User: The target is a DUF892 family protein from Dyadobacter: MTTHQLLTAELQEMHWFENAWVTILGQLGRSTCLPDLGSILKKERAYTQEHVNRLKQVFVLINEPSEIKECEALAGLLADLKKACEGIGQQNDIECDISFVLAVIKAANYRIGAYSGIFLLADALQYKQVQGLIQDTLGEEKQTILDLQALLSRQNL

The starting design is a 67-residue minibinder: SRRRKRRLLMALLLDLFLFPESVDDMADSNNEILDEYFDDDDDDDAEMKKEYEKDFNDLKEIIKAAQ

Predicted structure:
Amino acid sequence: MTTHQLLTAELQEMHWFENAWVTILGQLGRSTCLPDLGSILKKERAYTQEHVNRLKQVFVLINEPSEIKECEALAGLLADLKKACEGIGQQNDIECDISFVLAVIKAANYRIGAYSGIFLLADALQYKQVQGLIQDTLGEEKQTILDLQALLSRQNL
Amino acid sequence: SRRRKRRLLMALLLDLFLFPESVDDMADSNNEILDEYFDDDDDDDAEMKKEYEKDFNDLKEIIKAAQ
Repeated sequence: MTTHQLLTAELQEMHWFENAWVTILGQLGRSTCLPDLGSILKKERAYTQEHVNRLKQVFVLINEPSEIKECEALAGLLADLKKACEGIGQQNDIECDISFVLAVIKAANYRIGAYSGIFLLADALQYKQVQGLIQDTLGEEKQTILDLQALLSRQNL
Repeated sequence: SRRRKRRLLMALLLDLFLFPESVDDMADSNNEILDEYFDDDDDDDAEMKKEYEKDFNDLKEIIKAAQ
């Protein structure tokens, strides 16, 4: 595969991931007991929708159709989230919320890793506008992780 | 409780990703679960079911588009 074909495939996986994640975050935000967590997840859903919009712009910039491609990593993250929803290993609603936070941090770190790779491929191709859009997404996810880490530190684990 | 009902709905939605080959069959089996645990005459239950149905259809479309 060419570098451009690799970039396109990675973007298509993230397009699928981000589209699914918007809906999952919506349900998750309605399922929390900690108000601060609900607020963070609502903001993260709005960012995730923005990520989908940016991916559509990226496909135009690289002259590729805005298609999706299954991301197997998401299934693993969602299996852990399902265990949290089922109450496995939890004694109360706050412990459930902490499990949600851990799952969201993992999903954010996965996206940071994936978009960092996409950034490097775009740099190699000299797609400077693509790099700018991806950098905005990276910054938003890094901030979400900081907000979630601050929330965890307040829970006196 | 309301929160536990929401978590049940979440778990049903997440099954679409864990068993993507079965998504066409899940609507009916999941609706049977909803009929057992949710009361259509309860405004909160009706709202949760409506949100679930929209989310189910959105996720089903995403999963099928990747197949």

Where do they meet?

Model: The binder's first and third helices lie against a mostly helical site. The target offers nonpolar residues such as W16, A20, L28, L78 and C85, alongside polar T23 and Q27 and charged R30, K82 and D93. All structures and binding effects here come from evaluating computed interfaces, not from measurement.

User: Call the best design at any point the parent. What does A11E+L59F+I62V do to it?

Model: Binder A11 touches target K82, L59 rests on A20 and T23, and I62 meets W16, N19 and A20. The mutant underperforms in silico. E11 sits near the like-charged target E86, F59 only grazes W16, and V62 shifts to N19 and I68. Repulsion and poorer packing may both contribute.

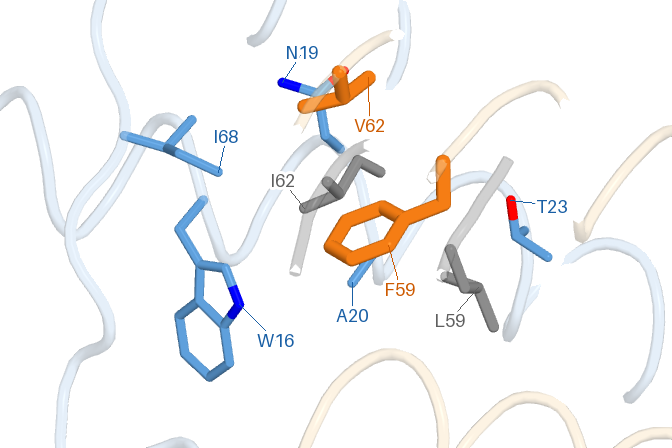
I62V and L59F (old side chains gray, new orange) are shown with target W16, N19, A20, T23 and I68 (blue). Here and below, any dashes link polar atoms that lie close in one sampled model; the text follows the consensus of the predictions, so the two can differ.

User: What about F17I+E51I+L59K?

Model: F17 spans target W16, A20, I24, L74 and L78, E51 pairs with R30, and L59 covers A20 and T23. The combination is predicted to be tolerated, and the parent stays. I17 loses both leucines and I51 the salt bridge, but K59 hydrogen-bonds to target T23 and the N19 backbone, perhaps compensating.

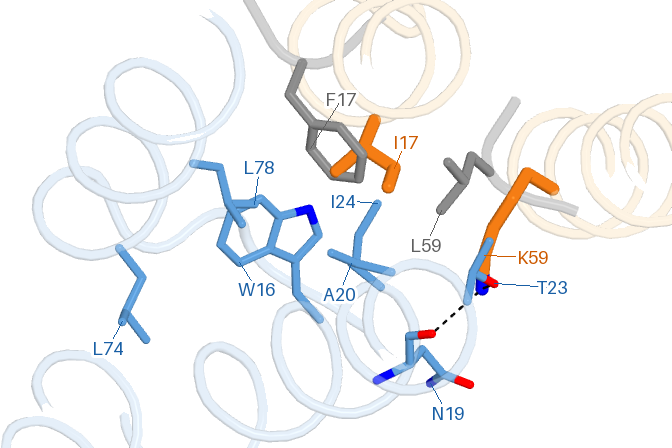
F17I and L59K appear with target W16, N19, A20, T23, I24, L74 and L78.

User: And F17H+E51V+L59P?

Model: The same nonpolar contacts and salt bridge are involved. This mutant is expected to be a far weaker binder. It cannot be placed reliably, so contacts offer no explanation, though proline may disrupt the third helix.

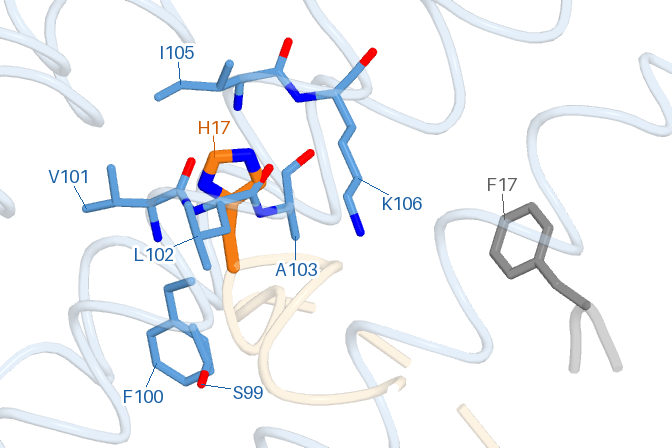
F17H, overlaid on the parent's pose, is drawn with target S99 to A103, I105 and K106.

User: How does R3H fare?

Model: R3, early in the first helix, touches target C33 and forms a salt bridge with D93. The substitution is predicted to be neutral and is not kept. H3 retains C33 and hydrogen-bonds to the target S31 backbone, possibly offsetting the lost bridge.

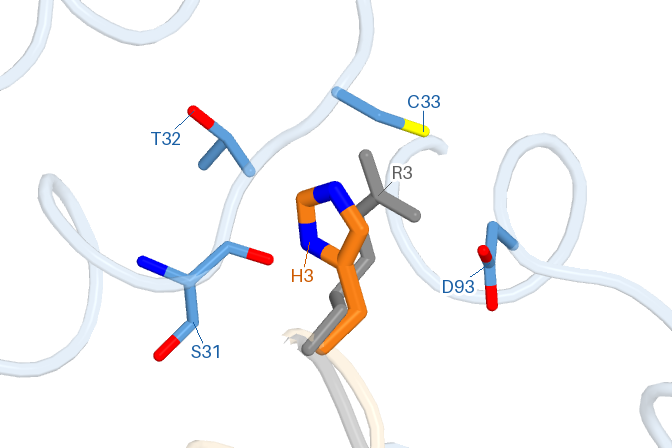
R3H is shown beside target S31, T32, C33 and D93.

User: What happens with F17W+L18V+A65V?

Model: F17 occupies the nonpolar patch, L18 touches target A79, and A65 touches I68. The mutant is expected to be a weaker binder. W17 contacts target W16, N19 and A20, V18 meets L78, and V65 has no lasting partner. Binder L59 also loses its packing, perhaps displaced by the bulky tryptophan.

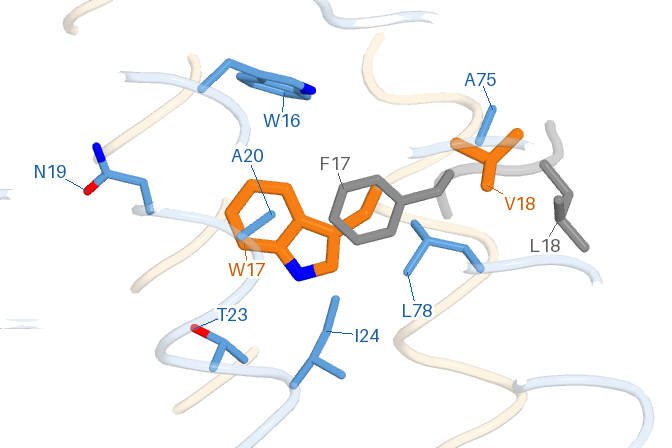
F17W and L18V appear among target W16, N19, A20, T23, I24, A75 and L78.

User: And R2S?

Model: R2 makes no consistent target contact. The mutant matches the parent in silico and does not replace it. S2 is equally uninvolved, which probably explains the result.

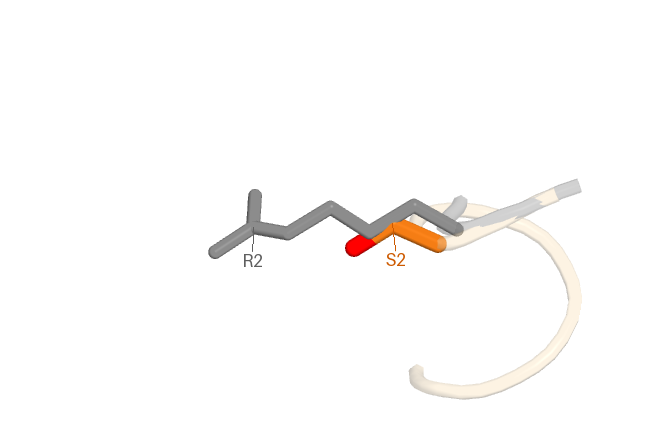
R2S is shown with no target residue near enough to draw.

User: What about R3W+R6D+D15W?

Model: R3 pairs with target D93, R6 lies against R30 and S31, and D15 pairs with K82. The set is predicted to be severely damaging. The tryptophans keep those neighbors without salt bridges, D6 hydrogen-bonds to target Q27, and binder R7 switches from D93 to D97. Lost charge pairing is a plausible cause.

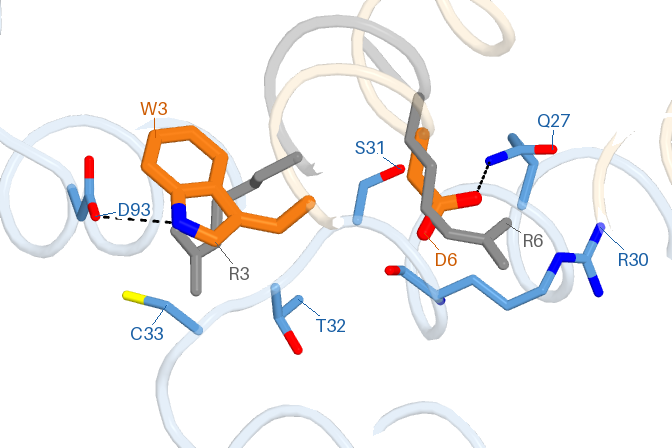
R3W and R6D are drawn with target Q27, R30, S31, T32, C33 and D93.

User: What does L59M do?

Model: L59, in the third helix, rests on target A20 and T23. The mutant outperforms in silico and becomes the parent. M59 keeps only T23, while binder L18 gains target A75 and L78, I63 gains W16, and F17 releases I24 and L74. Flexible methionine may let the helices settle more comfortably.

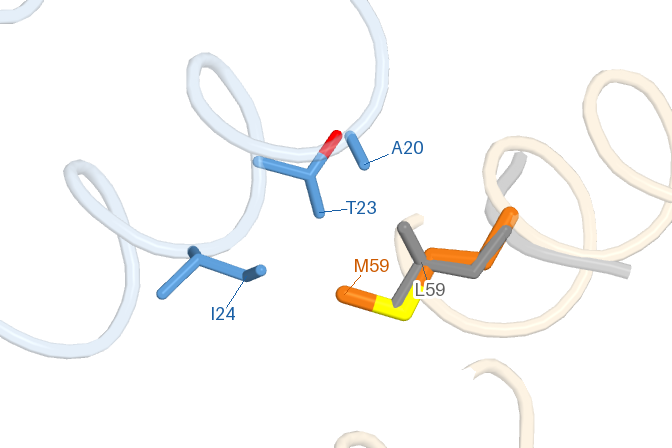
L59M is shown against target A20, T23 and I24.

User: And A66I?

Model: A66, near the binder's end, now touches target W16 and I68. The mutant underperforms badly in silico. I66 has the same partners, so the contacts don't explain it; a larger, branched side chain may fit poorly here.

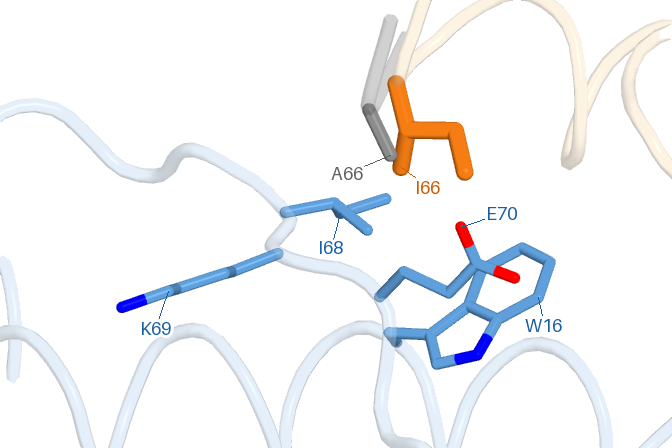
A66I appears with target W16, I68, K69 and E70.

User: How about D55E?

Model: D55 touches target T23, hydrogen-bonds to Q27 and pairs with R30. The substitution is predicted to be damaging. E55 preserves all three interactions, but binder I62 loses target W16, hinting that the extra length nudges the third helix.

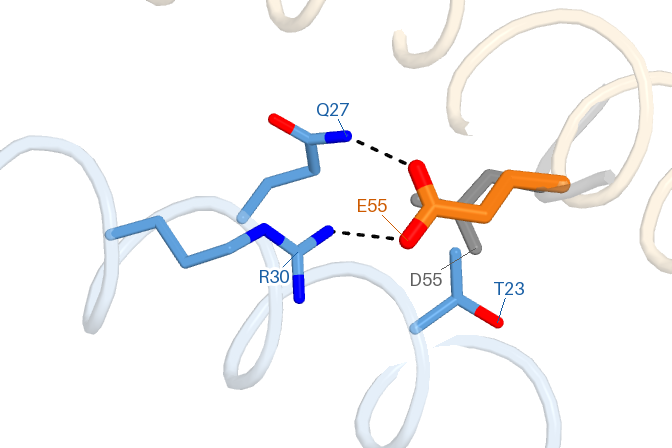
D55E is drawn with target T23, Q27 and R30.

User: What happens with L13D?

Model: L13, in the first helix, leans on target Q27. The mutant is expected to be a much weaker binder. D13 keeps that contact and adds a hydrogen bond, but aspartate is a poor helix former, and its short side chain may hold the charge where water is scarce.

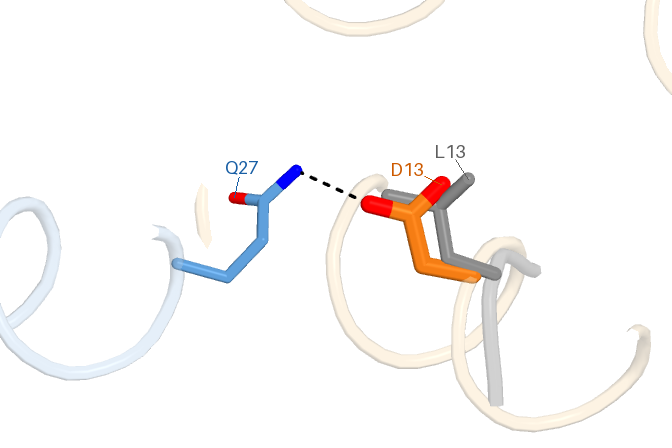
L13D is shown beside target Q27.

User: And R3D+R7E+I62S?

Model: R3 and R7 both pair with target D93, while I62 covers W16 and N19. The combination is predicted to be highly damaging. No dependable arrangement emerges. Acidic residues facing D93 and the loss of nonpolar bulk at binder position 62 could each contribute.

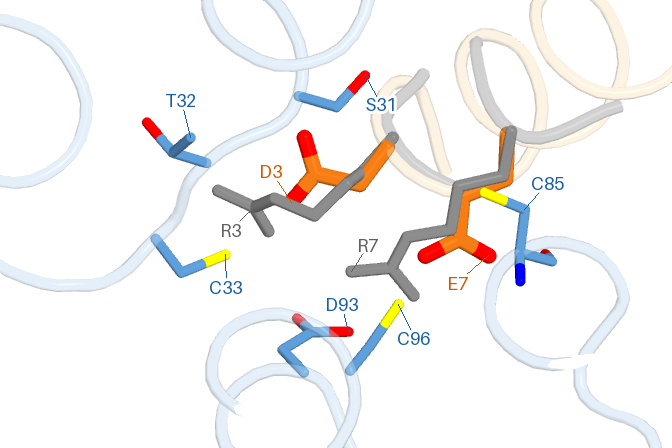
R7E and R3D appear with target S31, T32, C33, C85, D93 and C96.

User: What does F17A do?

Model: In this parent, F17 contacts target W16, A20 and L78. The substitution is predicted to be tolerated, though it is not adopted. A17 only brushes W16 and L78, while binder M59 picks up target A20 and M10 picks up I24. Neighbors may make up for the missing ring.

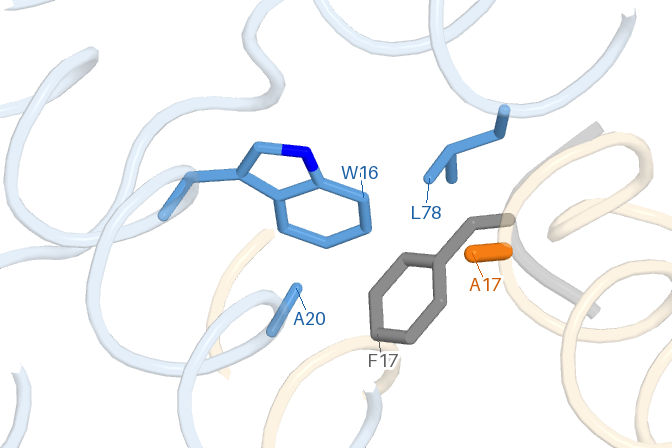
F17A is drawn with target W16, A20 and L78.

User: And F17V?

Model: It replaces the same ring on target W16, A20 and L78. In silico the mutant is level with the parent, which stays. V17 meets target L74 and L78, and binder M59 again reaches A20, suggesting a small nonpolar residue suffices.

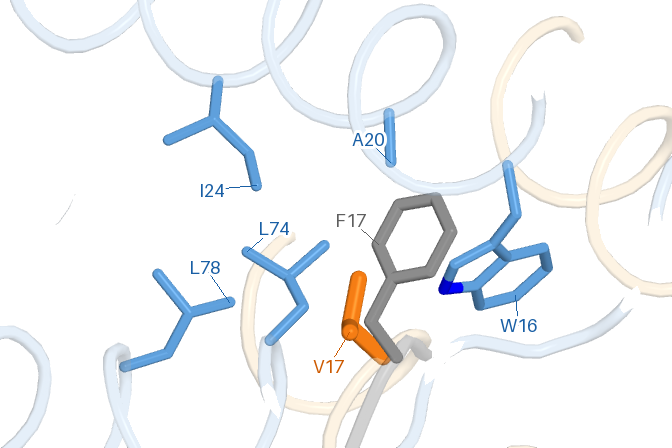
F17V appears among target W16, A20, I24, L74 and L78.

User: How does L13E fare?

Model: L13 rests against target Q27. The change is predicted to be neutral, leaving the parent in place. E13 touches and hydrogen-bonds to Q27, while binder D55 loses its own bond there. Compared with aspartate, glutamate suits a helix better and may carry its charge closer to water.

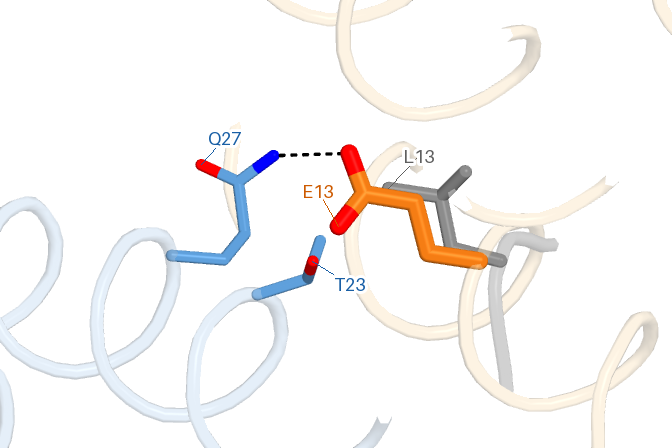
L13E is shown with target T23 and Q27.

User: What about R3L+M10L+F17V?

Model: R3 contacts target C33 and D93, M10 sits among Q27, L28, C85 and F100, and F17 meets W16, A20 and L78. The set is predicted to be advantageous, and this mutant becomes the parent. L3 touches target S31 and D93, L10 keeps Q27, L28 and C85, and V17 meets W16, L74 and L78. Binder R7 gains target F100 and a salt bridge to D97. Since F17V alone is neutral, the benefit probably involves one or both of the other substitutions, perhaps by making room for R7.

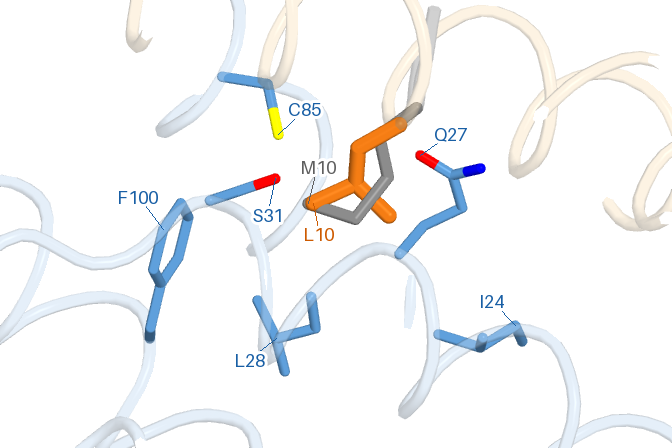
M10L is drawn with target I24, Q27, L28, S31, C85 and F100.

User: And D58E?

Model: D58, in the third helix, only skims target T23. The mutant performs like the parent in silico and is not retained. E58 remains just as peripheral, so the added length seems to matter little.

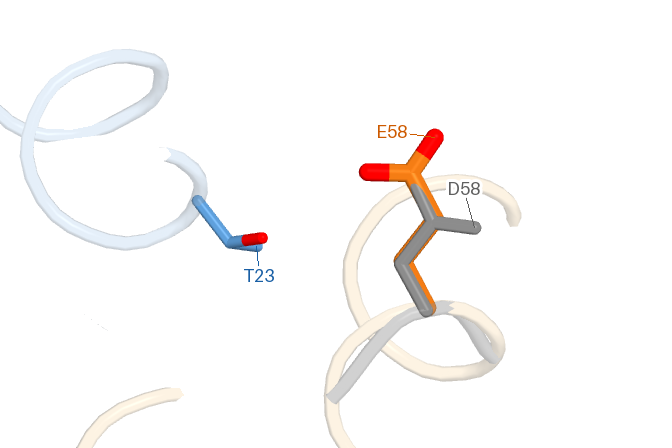
D58E appears beside target T23.

User: What does E61A do?

Model: E61 has no persistent target partner. The substitution is predicted to be tolerated, and the parent stands. A61 has none either, suggesting this position lies outside the interface.

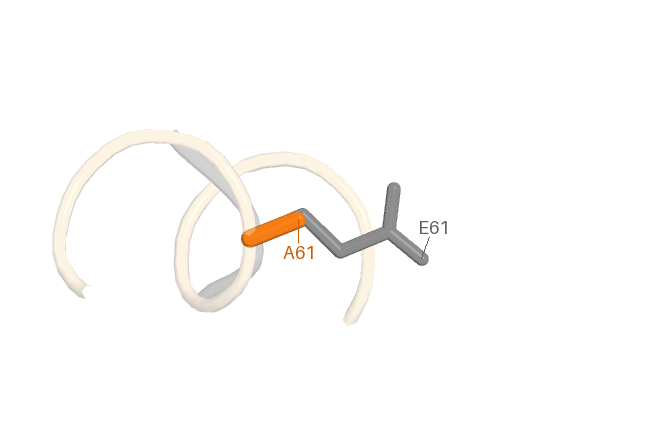
E61A is shown with no target residue within drawing range.

User: Which design is best overall?

Model: The one carrying R3L+M10L+F17V+L59M: SRLRKRRLLLALLLDLVLFPESVDDMADSNNEILDEYFDDDDDDDAEMKKEYEKDFNDMKEIIKAAQ

It is expected to be a far stronger binder than the start, and its interface is modelled with confidence.

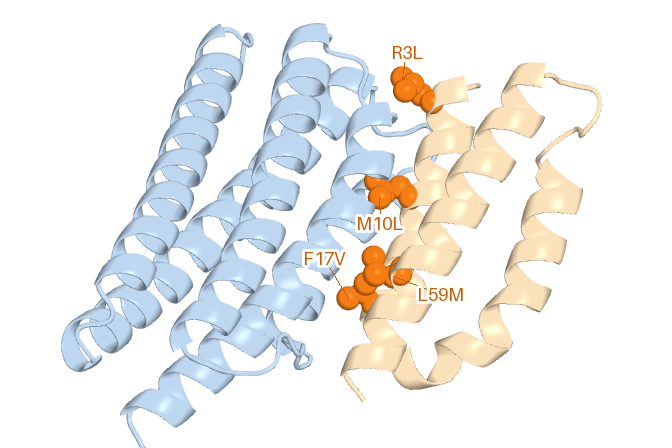
The whole complex shows the target in pale blue, the binder in pale orange, and the substituted side chains as orange spheres.

User: What does this target want from a binder?

Model: The predictions favor a nonpolar face on the first helix, with L10, L13, L14, V17 and L18 covering the target surface from W16 and L78 to Q27, L28 and C85. Complementary charges border it: binder R7 pairs with target D93 and D97, D15 with K82, and E51 and D55 with R30. On the third helix, they favor flexible methionine at 59, small alanine at 66 and aspartate over glutamate at 55. Binder position 17 needs no aromatic ring, and position 3 needs no positive charge.

The predictions disfavor aspartate at 13 and isoleucine at 66. With less certainty, because these occur only in combinations, they also argue against acidic residues at 3 and 7, tryptophan at 3, 15 or 17, proline or phenylalanine at 59, and shrinking I62.